Client: The target is the GpW protein: MDPTVLAWALAQPAGTRAAVLAAAFTGGTTRVTFDGRTVEYRSLDELGRALSVLHTAENAAARRPSVTFASFSREGSR
The starting antibody Fv, numbered sequentially along each chain, is: VH: EVQLVESGGNLVQPGGSLRLSCEVSGFTFSKSAMSWVRQAPGQGLEWLSIILVKGQTFYAESVKDRFTISRPDSKNTLYLQMNSLRAEDTGTYFCARTNFNKRSSMDVWGQGTTVTVSS VL: DIQMTQSPSSLSASVGDRVTITCQASQDIRNALNWYQQKPGKAPKLLIYGASNLYTGVSSKFSGSGSGTHFTLTISSLQPEDIATYYCQQVYSLLSSFGGGTKVEIK

A model of the two together, with the target as the first chain:
């Protein structure tokens, strides 16, 4: 389990998927209910991988490049 | 009412071993993450280790493979097993409760137990 | 490894002065920073969590600000009971680390 991913997930607002998965991971439970649906992970390792995937997806969305050909041309003239 | 009391600090020779204890009262030990932090004489705080509710552990590189944090829930006691002790391990050792609802802060601390590693 | 650098390492100020202590991270840690006070011979005590949130029971003369790589702790009016060493802690990772401390004294 990546300690940075877990620290990030624990800091997310209550009720978010990241926060619910993090609470389950730290509590040692593999049965997770979110938004009225229950998922049972085969292990804490699998739950931890789900957290890593969620972290990557949310960081990718937050870092979505605003670069266009015009914007990139300004940076590229360096 | 919430209390952490460390014990087991002693004078040991280099290469020796020591086990520190942290007795917990006033809160539900089985639902709290716990940490160890040390402080060399006249120096700053150094984070050492955390153990989560179900026994997952993380260690500072400086103590990895030499120190083992453990929490047998039946005893309301946190332990730190220290092996292969070195002079630089000399200091005061604190246990602390780590509160994930307060940004992983250490919101309760013991008063510390002193370890001296010298010939 | 996330290194935390505090400055100054020590300072001396008069009663009633506004004191500002800084902490700098070696990488962006967002708001994952906590502040502690340690009086001589005592255990540390939590003051501020998440860069700016005052912990329960802590005097409002303490305030924290900052994000990213630069953080400050402010004591609005220094008093003798504030003689202590102050530490920042990054919690961006569960592999956390402390700054080197800032010792605050009265002139």
């Amino acid at each position: 389990m990546d300690p940075t991913v877990l620290a990030w997930a624990l800091a997310q607002p209550a009720g978010t998927r990241a926060a619910v998965l993090a609470a389950a991971f730290t509590g040692g439970t593999t049965r997770v209910t979110f938004d009225g649906r229950t998922v049972e992970y085969r292990s804490l390792d699998e739950l931890g991988r789900a957290l890593s995937v969620l972290h990557t997806a949310e960081n990718a969305a937050a870092r979505r490049p605003s670069v266009t050909f015009a914007s990139f041309s300004r940076e590229g003239s360096r | 009412e919430v209390q952490l009391v460390e014990s087991g600090g002693n004078l040991v020779q280099p290469g020796g071993s020591l086990r520190l204890s942290c007795e917990v009262s006033g809160f539900t030990f089985s639902k709290s993450a716990m940490s160890w932090v040390r402080q060399a004489p006249g120096q700053g705080l150094e984070w050492l280790s955390i153990i989560l509710v179900k026994g997952q552990t993380f260690y500072a590189e400086s103590v990895k493979d030499r120190f083992t944090i453990s929490r047998p829930d039946s005893k309301n006691t946190l332990y730190l097993q220290m092996n292969s002790l070195r002079a630089e391990d000399t200091g005061t050792y604190f246990c602390a409760r780590t509160n994930f609802n307060k940004r992983s802060s250490m919101d309760v601390w013991g008063q510390g137990t002193t370890v001296t590693v010298s010939s | 490894d996330i290194q935390m650098t505090q400055s100054p390492s020590s300072l001396s100020a008069s009663v009633g002065d506004r004191v500002t202590i800084t902490c700098q991270a070696s990488q962006d840690i967002r708001n994952a920073l906590n502040w502690y006070q340690q009086k001589p011979g005592k255990a540390p005590k939590l003051l501020i969590y998440g860069a700016s949130n005052l912990y329960t029971g802590v005097s409002s003369k303490f305030s924290g600000s900052g994000s990213g790589t630069h953080f400050t702790l402010t004591i609005s009016s220094l008093q003798p009971e504030d003689i202590a060493t102050y530490y920042c802690q990054q919690v961006y990772s569960l592999l956390s680390s402390f700054g080197g401390g800032t010792k605050v004294e009265i002139k």

Consultant: Every structure and outcome here comes from prediction rather than measurement.

Client: Would the light Ala32Trp mutant hurt the binder's grip on the target?

Consultant: Yes, predicted binding weakens greatly. Ala32, in CDR-L1, has no lasting target contact, and with tryptophan no reliable complex emerges. The large ring may crowd the neighbouring loops or the target.

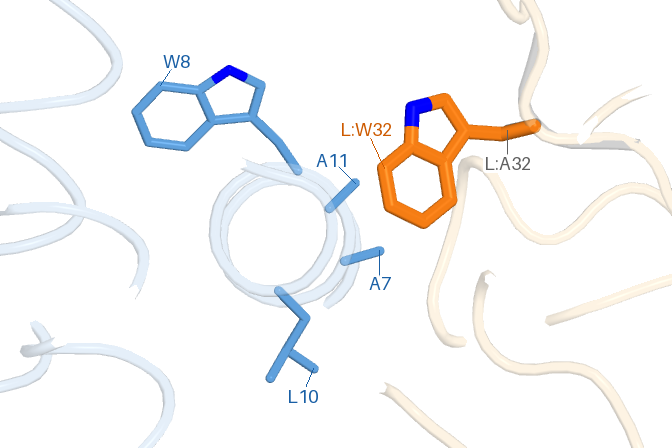
Light Ala32Trp overlaid on the earlier pose near target Ala7, Trp8, Leu10 and Ala11, with the old side chain gray, the new orange and the target blue. The close-ups each come from a single predicted structure, whose polar contacts are dashed; some don't hold up in repeat predictions, and the text doesn't count them.

Client: What consequence does heavy Leu52Tyr have?

Consultant: Modelled binding becomes much weaker. Leu52, in CDR-H2, only grazes target Leu6 and Thr26, and the mutant has no dependable pose. A light touch evidently need not mean room for an aromatic ring.

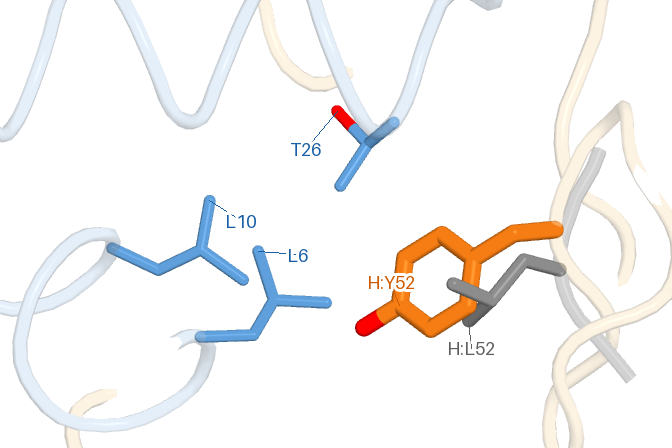
Heavy Leu52Tyr with target Leu6, Leu10 and Thr26.

Client: What is the expected affinity change for heavy Phe58Glu with heavy Phe100Leu?

Consultant: A large decrease. Phe58 in CDR-H2 rests on target Pro3, and Phe100 in CDR-H3 on target Leu10; the mutant cannot be placed confidently. A charge probably suits proline's nonpolar ring poorly, but this pair cannot separate the two effects.

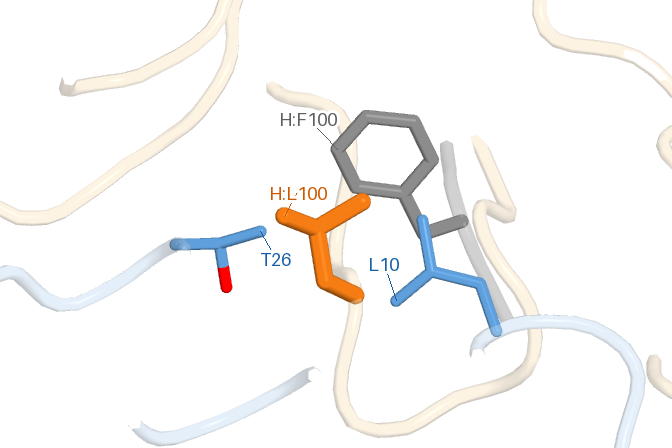
Heavy Phe100Leu with target Leu10 and Thr26.

Client: Would light Leu94Ile hurt binding?

Consultant: Yes, severely, by prediction. Leu94, in CDR-L3, sits against target Pro3, Leu6 and Ala7 and shares a backbone hydrogen bond with Pro3. Isoleucine yields no trustworthy pose. It is equally greasy but branches nearer the backbone, so shape appears to matter.

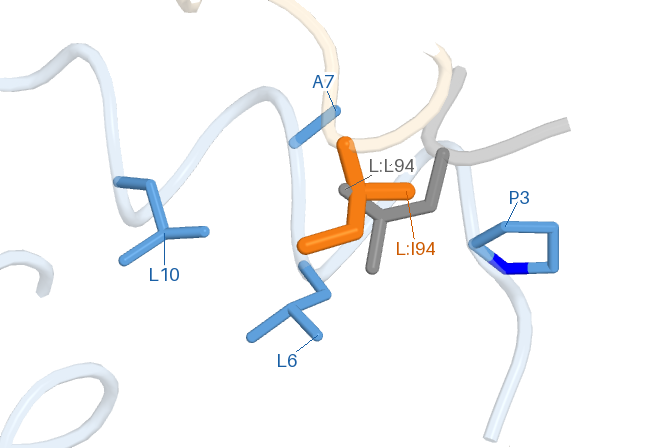
Light Leu94Ile with target Pro3, Leu6, Ala7 and Leu10.

Client: What does light Ser93Thr do?

Consultant: Predicted binding becomes weaker. Ser93 lies against target Thr4, whereas threonine just brushes target Ala7. Light Tyr92 moves from target Thr4 to Ala11, while light Leu94 loses its hydrogen bond, and light Leu95 its packing, with target Pro3. Heavy Leu52 and Val53 gain target Phe25 and Gly27 respectively, apparently without compensating. The extra methyl seems to dislodge CDR-L3.

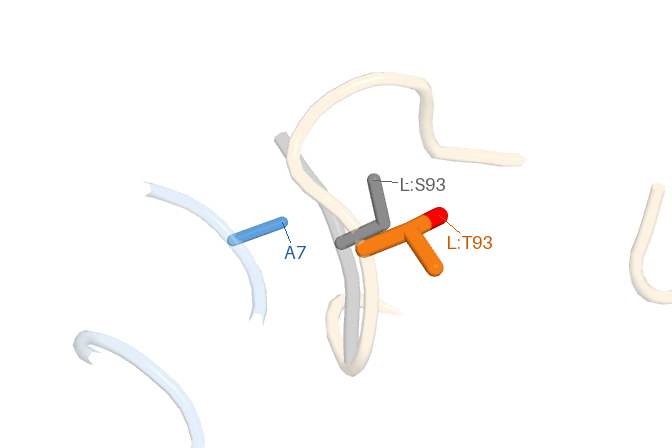
Light Ser93Thr near target Ala7, with the old binder overlaid on the new pose.

Client: How is affinity expected to change with light Leu94Ala?

Consultant: It falls sharply, and the pose becomes uncertain. Alanine retains the backbone atoms that bond to target Pro3, but probably cannot cover Pro3, Leu6 and Ala7 as leucine does.

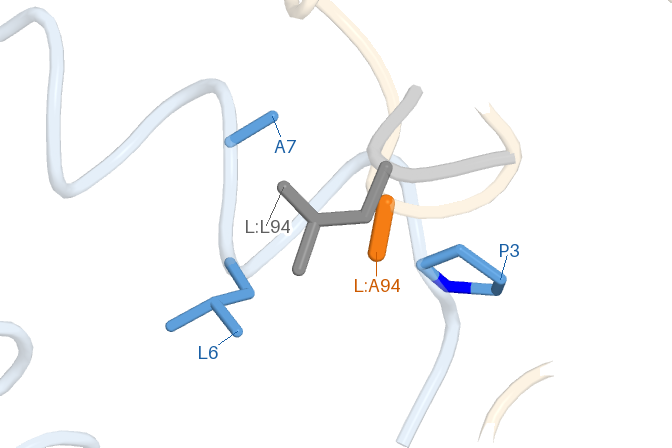
Light Leu94Ala with target Pro3, Leu6 and Ala7.

Client: Would heavy Phe58Leu with light Ser93Arg loosen the grip?

Consultant: Yes, the predicted loss is large, with no convincing complex. One substitution removes the ring over target Pro3; the other puts a long, charged side chain beside target Thr4. Either could be responsible.

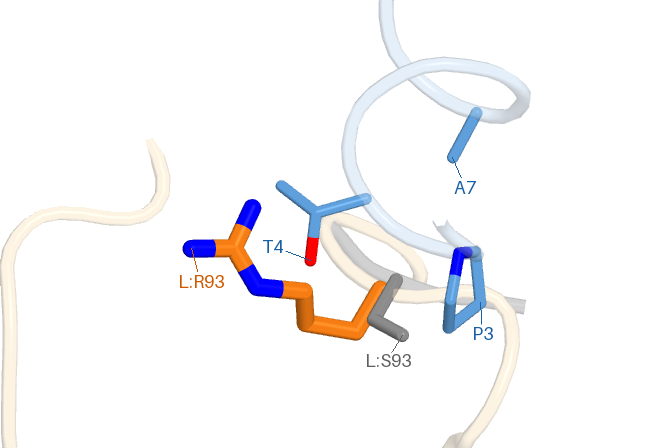
Light Ser93Arg overlaid on the earlier pose near target Pro3, Thr4 and Ala7.

Client: What follows from heavy Phe100Tyr?

Consultant: Computed binding becomes far weaker, and no firm pose remains. Tyrosine adds only a hydroxyl to the ring touching target Leu10, suggesting that this spot dislikes extra length or polarity.

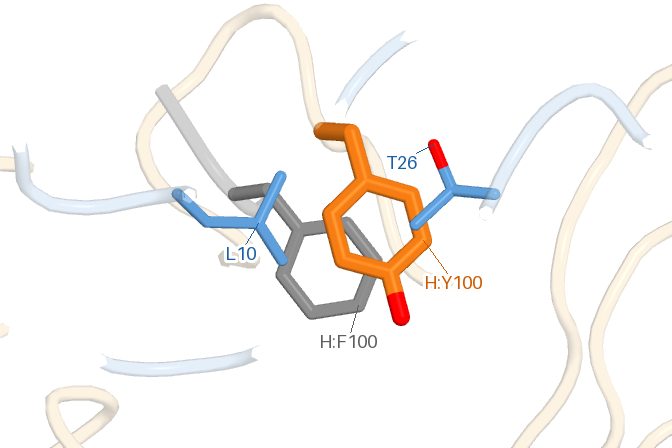
Heavy Phe100Tyr with target Leu10 and Thr26.

Client: What affinity change is expected for light Leu95Tyr?

Consultant: A steep decrease. Leu95 in CDR-L3 nestles against target Pro3, while the mutant has no reliable placement. Tyrosine may be too large for a space shared with light Leu94 and heavy Phe58.

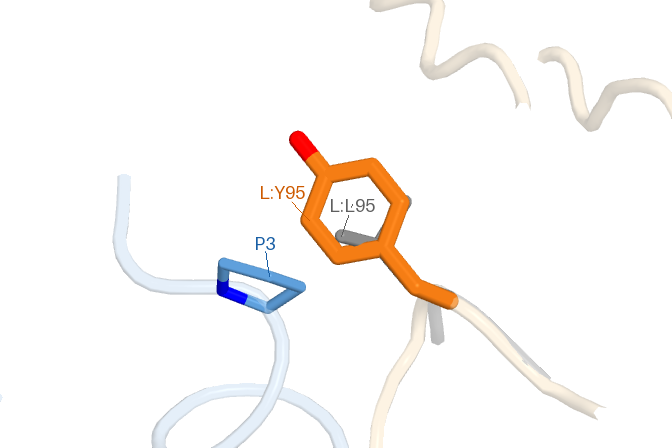
Light Leu95Tyr overlaid on the earlier pose near target Pro3.

Client: Would light Val91Lys hurt?

Consultant: Yes, it is predicted to weaken binding. Both residues only skim target Ala7 from CDR-L3. Light Ser93 loses target Thr4 while heavy Leu52 gains target Phe25, so the effect may be indirect, through a shifted loop.

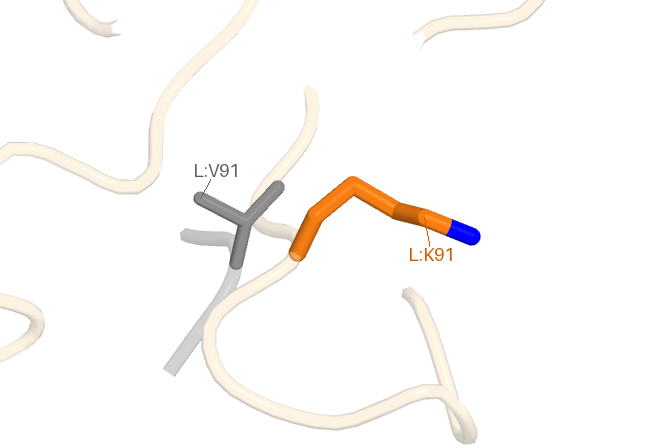
Light Val91Lys, with no target residue close enough to be drawn.

Client: What is the consequence of heavy Arg103Ile with light Ser93Trp?

Consultant: Modelled binding becomes much weaker. Arg103 in CDR-H3 leans on target Ala11, and Ser93 on target Thr4; the mutant lacks a credible pose. Crowding by tryptophan would fit the threonine result, but neither substitution is isolated.

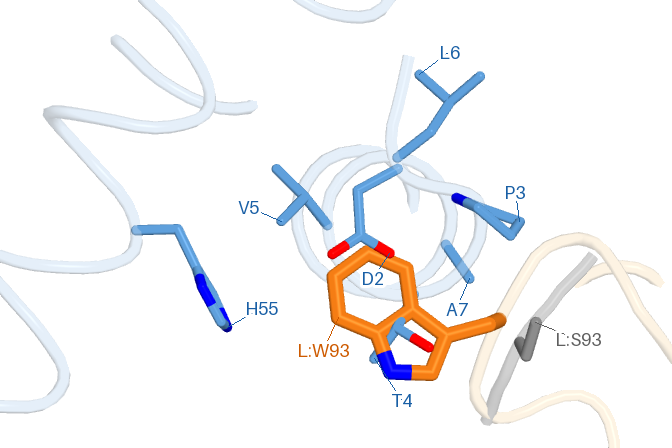
Light Ser93Trp overlaid on the earlier pose near target Asp2 through Ala7 and His55.

Client: What is the expected affinity change for heavy Lys54Asn with heavy Ser104Leu?

Consultant: An increase, making this mutant the running best. Lys54 in CDR-H2 lies on target Gly27 and Gly28. Asparagine instead hydrogen-bonds to the backbone of target Phe25, and both packs against target Thr26 and bonds with it backbone to backbone. In CDR-H3, Ser104 has no stable contact, whereas leucine reaches target Ala7. A short amide suits exposed backbone and leucine suits a nonpolar helix face, though their shares of the gain are unknown.

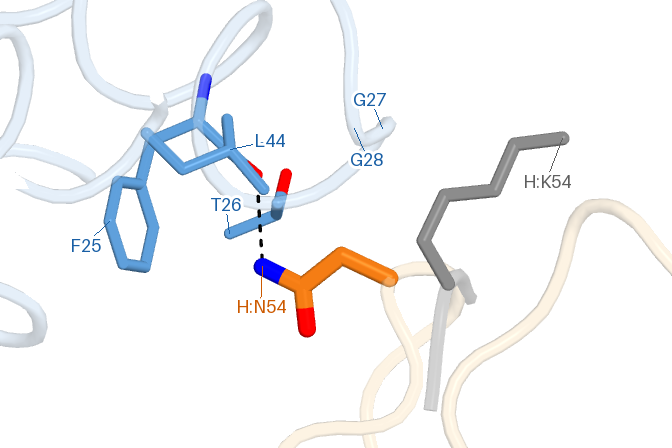
Heavy Lys54Asn with target Phe25, Thr26, Gly27, Gly28 and Leu44.

Client: Would adding heavy Gln56Tyr hurt the grip?

Consultant: No, it improves predicted binding and joins the running best. Gln56 in CDR-H2 touches only target Phe25. Tyrosine spans target Met1, Phe25 and Leu44 and hydrogen-bonds to target Asp45. A ring with a polar tip plausibly matches this greasy patch with an acid at its edge.

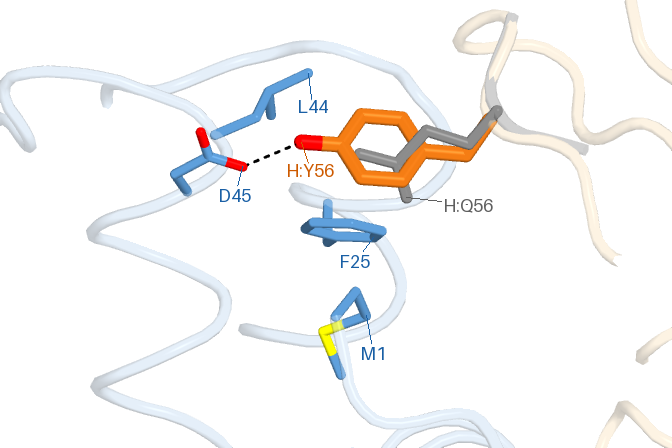
Heavy Gln56Tyr with target Met1, Phe25, Leu44 and Asp45.

Client: What does light Leu94Tyr do to the running best?

Consultant: Predicted binding weakens greatly, leaving no dependable pose. Like isoleucine and alanine, tyrosine presumably cannot reproduce leucine's fit against target Pro3, Leu6 and Ala7.

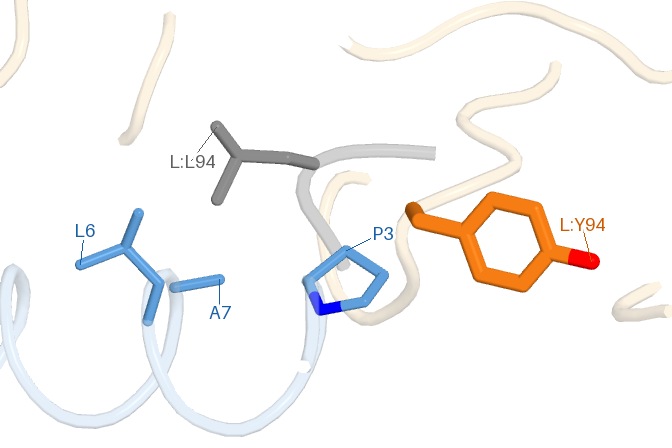
Light Leu94Tyr overlaid on the earlier pose near target Pro3, Leu6 and Ala7.

Client: What affinity change is expected from heavy Tyr56Gly with light Leu94Asn?

Consultant: A large decrease, with the pose unresolved. Glycine removes the side chain covering target Met1, Phe25 and Leu44 and bonding to Asp45. Asparagine brings polarity to the nonpolar patch around target Leu6. Both could contribute.

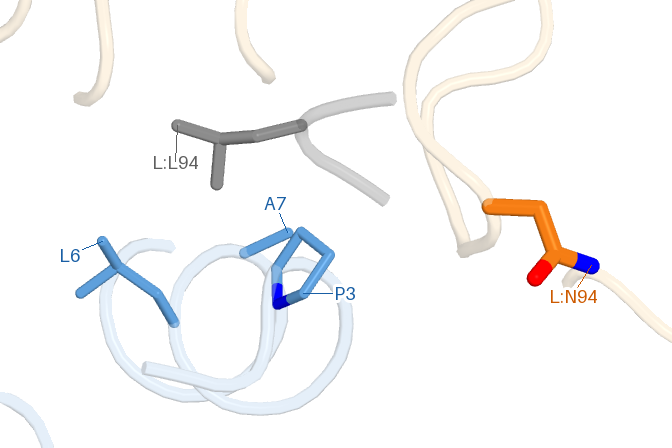
Light Leu94Asn overlaid on the earlier pose near target Pro3, Leu6 and Ala7.

Client: Would light Ser93Leu harm binding?

Consultant: Yes, heavily, in the prediction. Serine's contact with target Thr4 gives way to an uncertain complex. Every replacement tried here is larger than serine, which suggests space is tight.

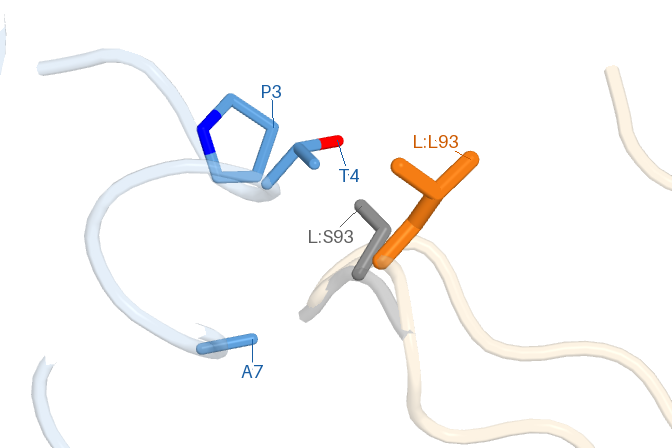
Light Ser93Leu overlaid on the earlier pose near target Pro3, Thr4 and Ala7.

Client: What consequence does heavy Phe100Leu have by itself?

Consultant: Predicted binding becomes stronger, and the substitution is kept. In the running best, Phe100 contacts target Leu10 and Thr26, and leucine meets the same pair, so the contacts don't explain the gain. A smaller nonpolar side chain may fit more comfortably. This points toward heavy Phe58Glu as the problem in the earlier pairing, although the background has since changed.

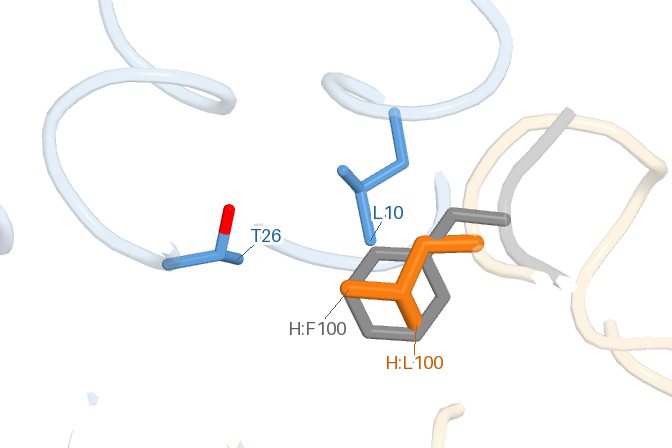
Heavy Phe100Leu with target Leu10 and Thr26.

Client: Which design is best overall?

Consultant: The one carrying heavy Lys54Asn, Gln56Tyr, Phe100Leu and Ser104Leu, with the light chain unchanged. Its modelled interface is confident, and it is predicted to bind far better than the start: VH: EVQLVESGGNLVQPGGSLRLSCEVSGFTFSKSAMSWVRQAPGQGLEWLSIILVNGYTFYAESVKDRFTISRPDSKNTLYLQMNSLRAEDTGTYFCARTNLNKRLSMDVWGQGTTVTVSS VL: DIQMTQSPSSLSASVGDRVTITCQASQDIRNALNWYQQKPGKAPKLLIYGASNLYTGVSSKFSGSGSGTHFTLTISSLQPEDIATYYCQQVYSLLSSFGGGTKVEIK

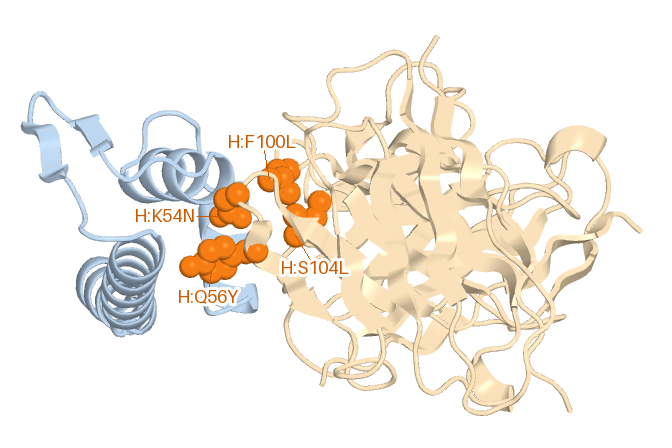
The whole final complex, with the target pale blue, the binder pale orange and the side chains that differ from the start as orange spheres.

Client: So what does this target want from a binder?

Consultant: The predictions favor closely fitted nonpolar side chains along the target helix from Pro3 to Ala11. Light Leu94 covers target Pro3, Leu6 and Ala7 and makes a backbone bond, with light Leu95 and heavy Phe58 also on Pro3. Light Tyr92 and a small Ser93 meet target Thr4. Heavy Leu104, Leu100 and Arg103 meet target Ala7, Leu10 and Ala11 respectively.

Around target Phe25, they favor packing combined with hydrogen bonds: a short amide at heavy 54 for the backbone of target Phe25 and Thr26, and tyrosine at heavy 56 for target Met1, Phe25, Leu44 and Asp45.

They disfavor reshaping light Leu94, enlarging light Ser93, lysine at light 91, tryptophan at light 32, and tyrosine at light 95, heavy 52 or heavy 100. Replacing heavy Phe58 or Arg103 also looks risky, though those substitutions appear only in pairs.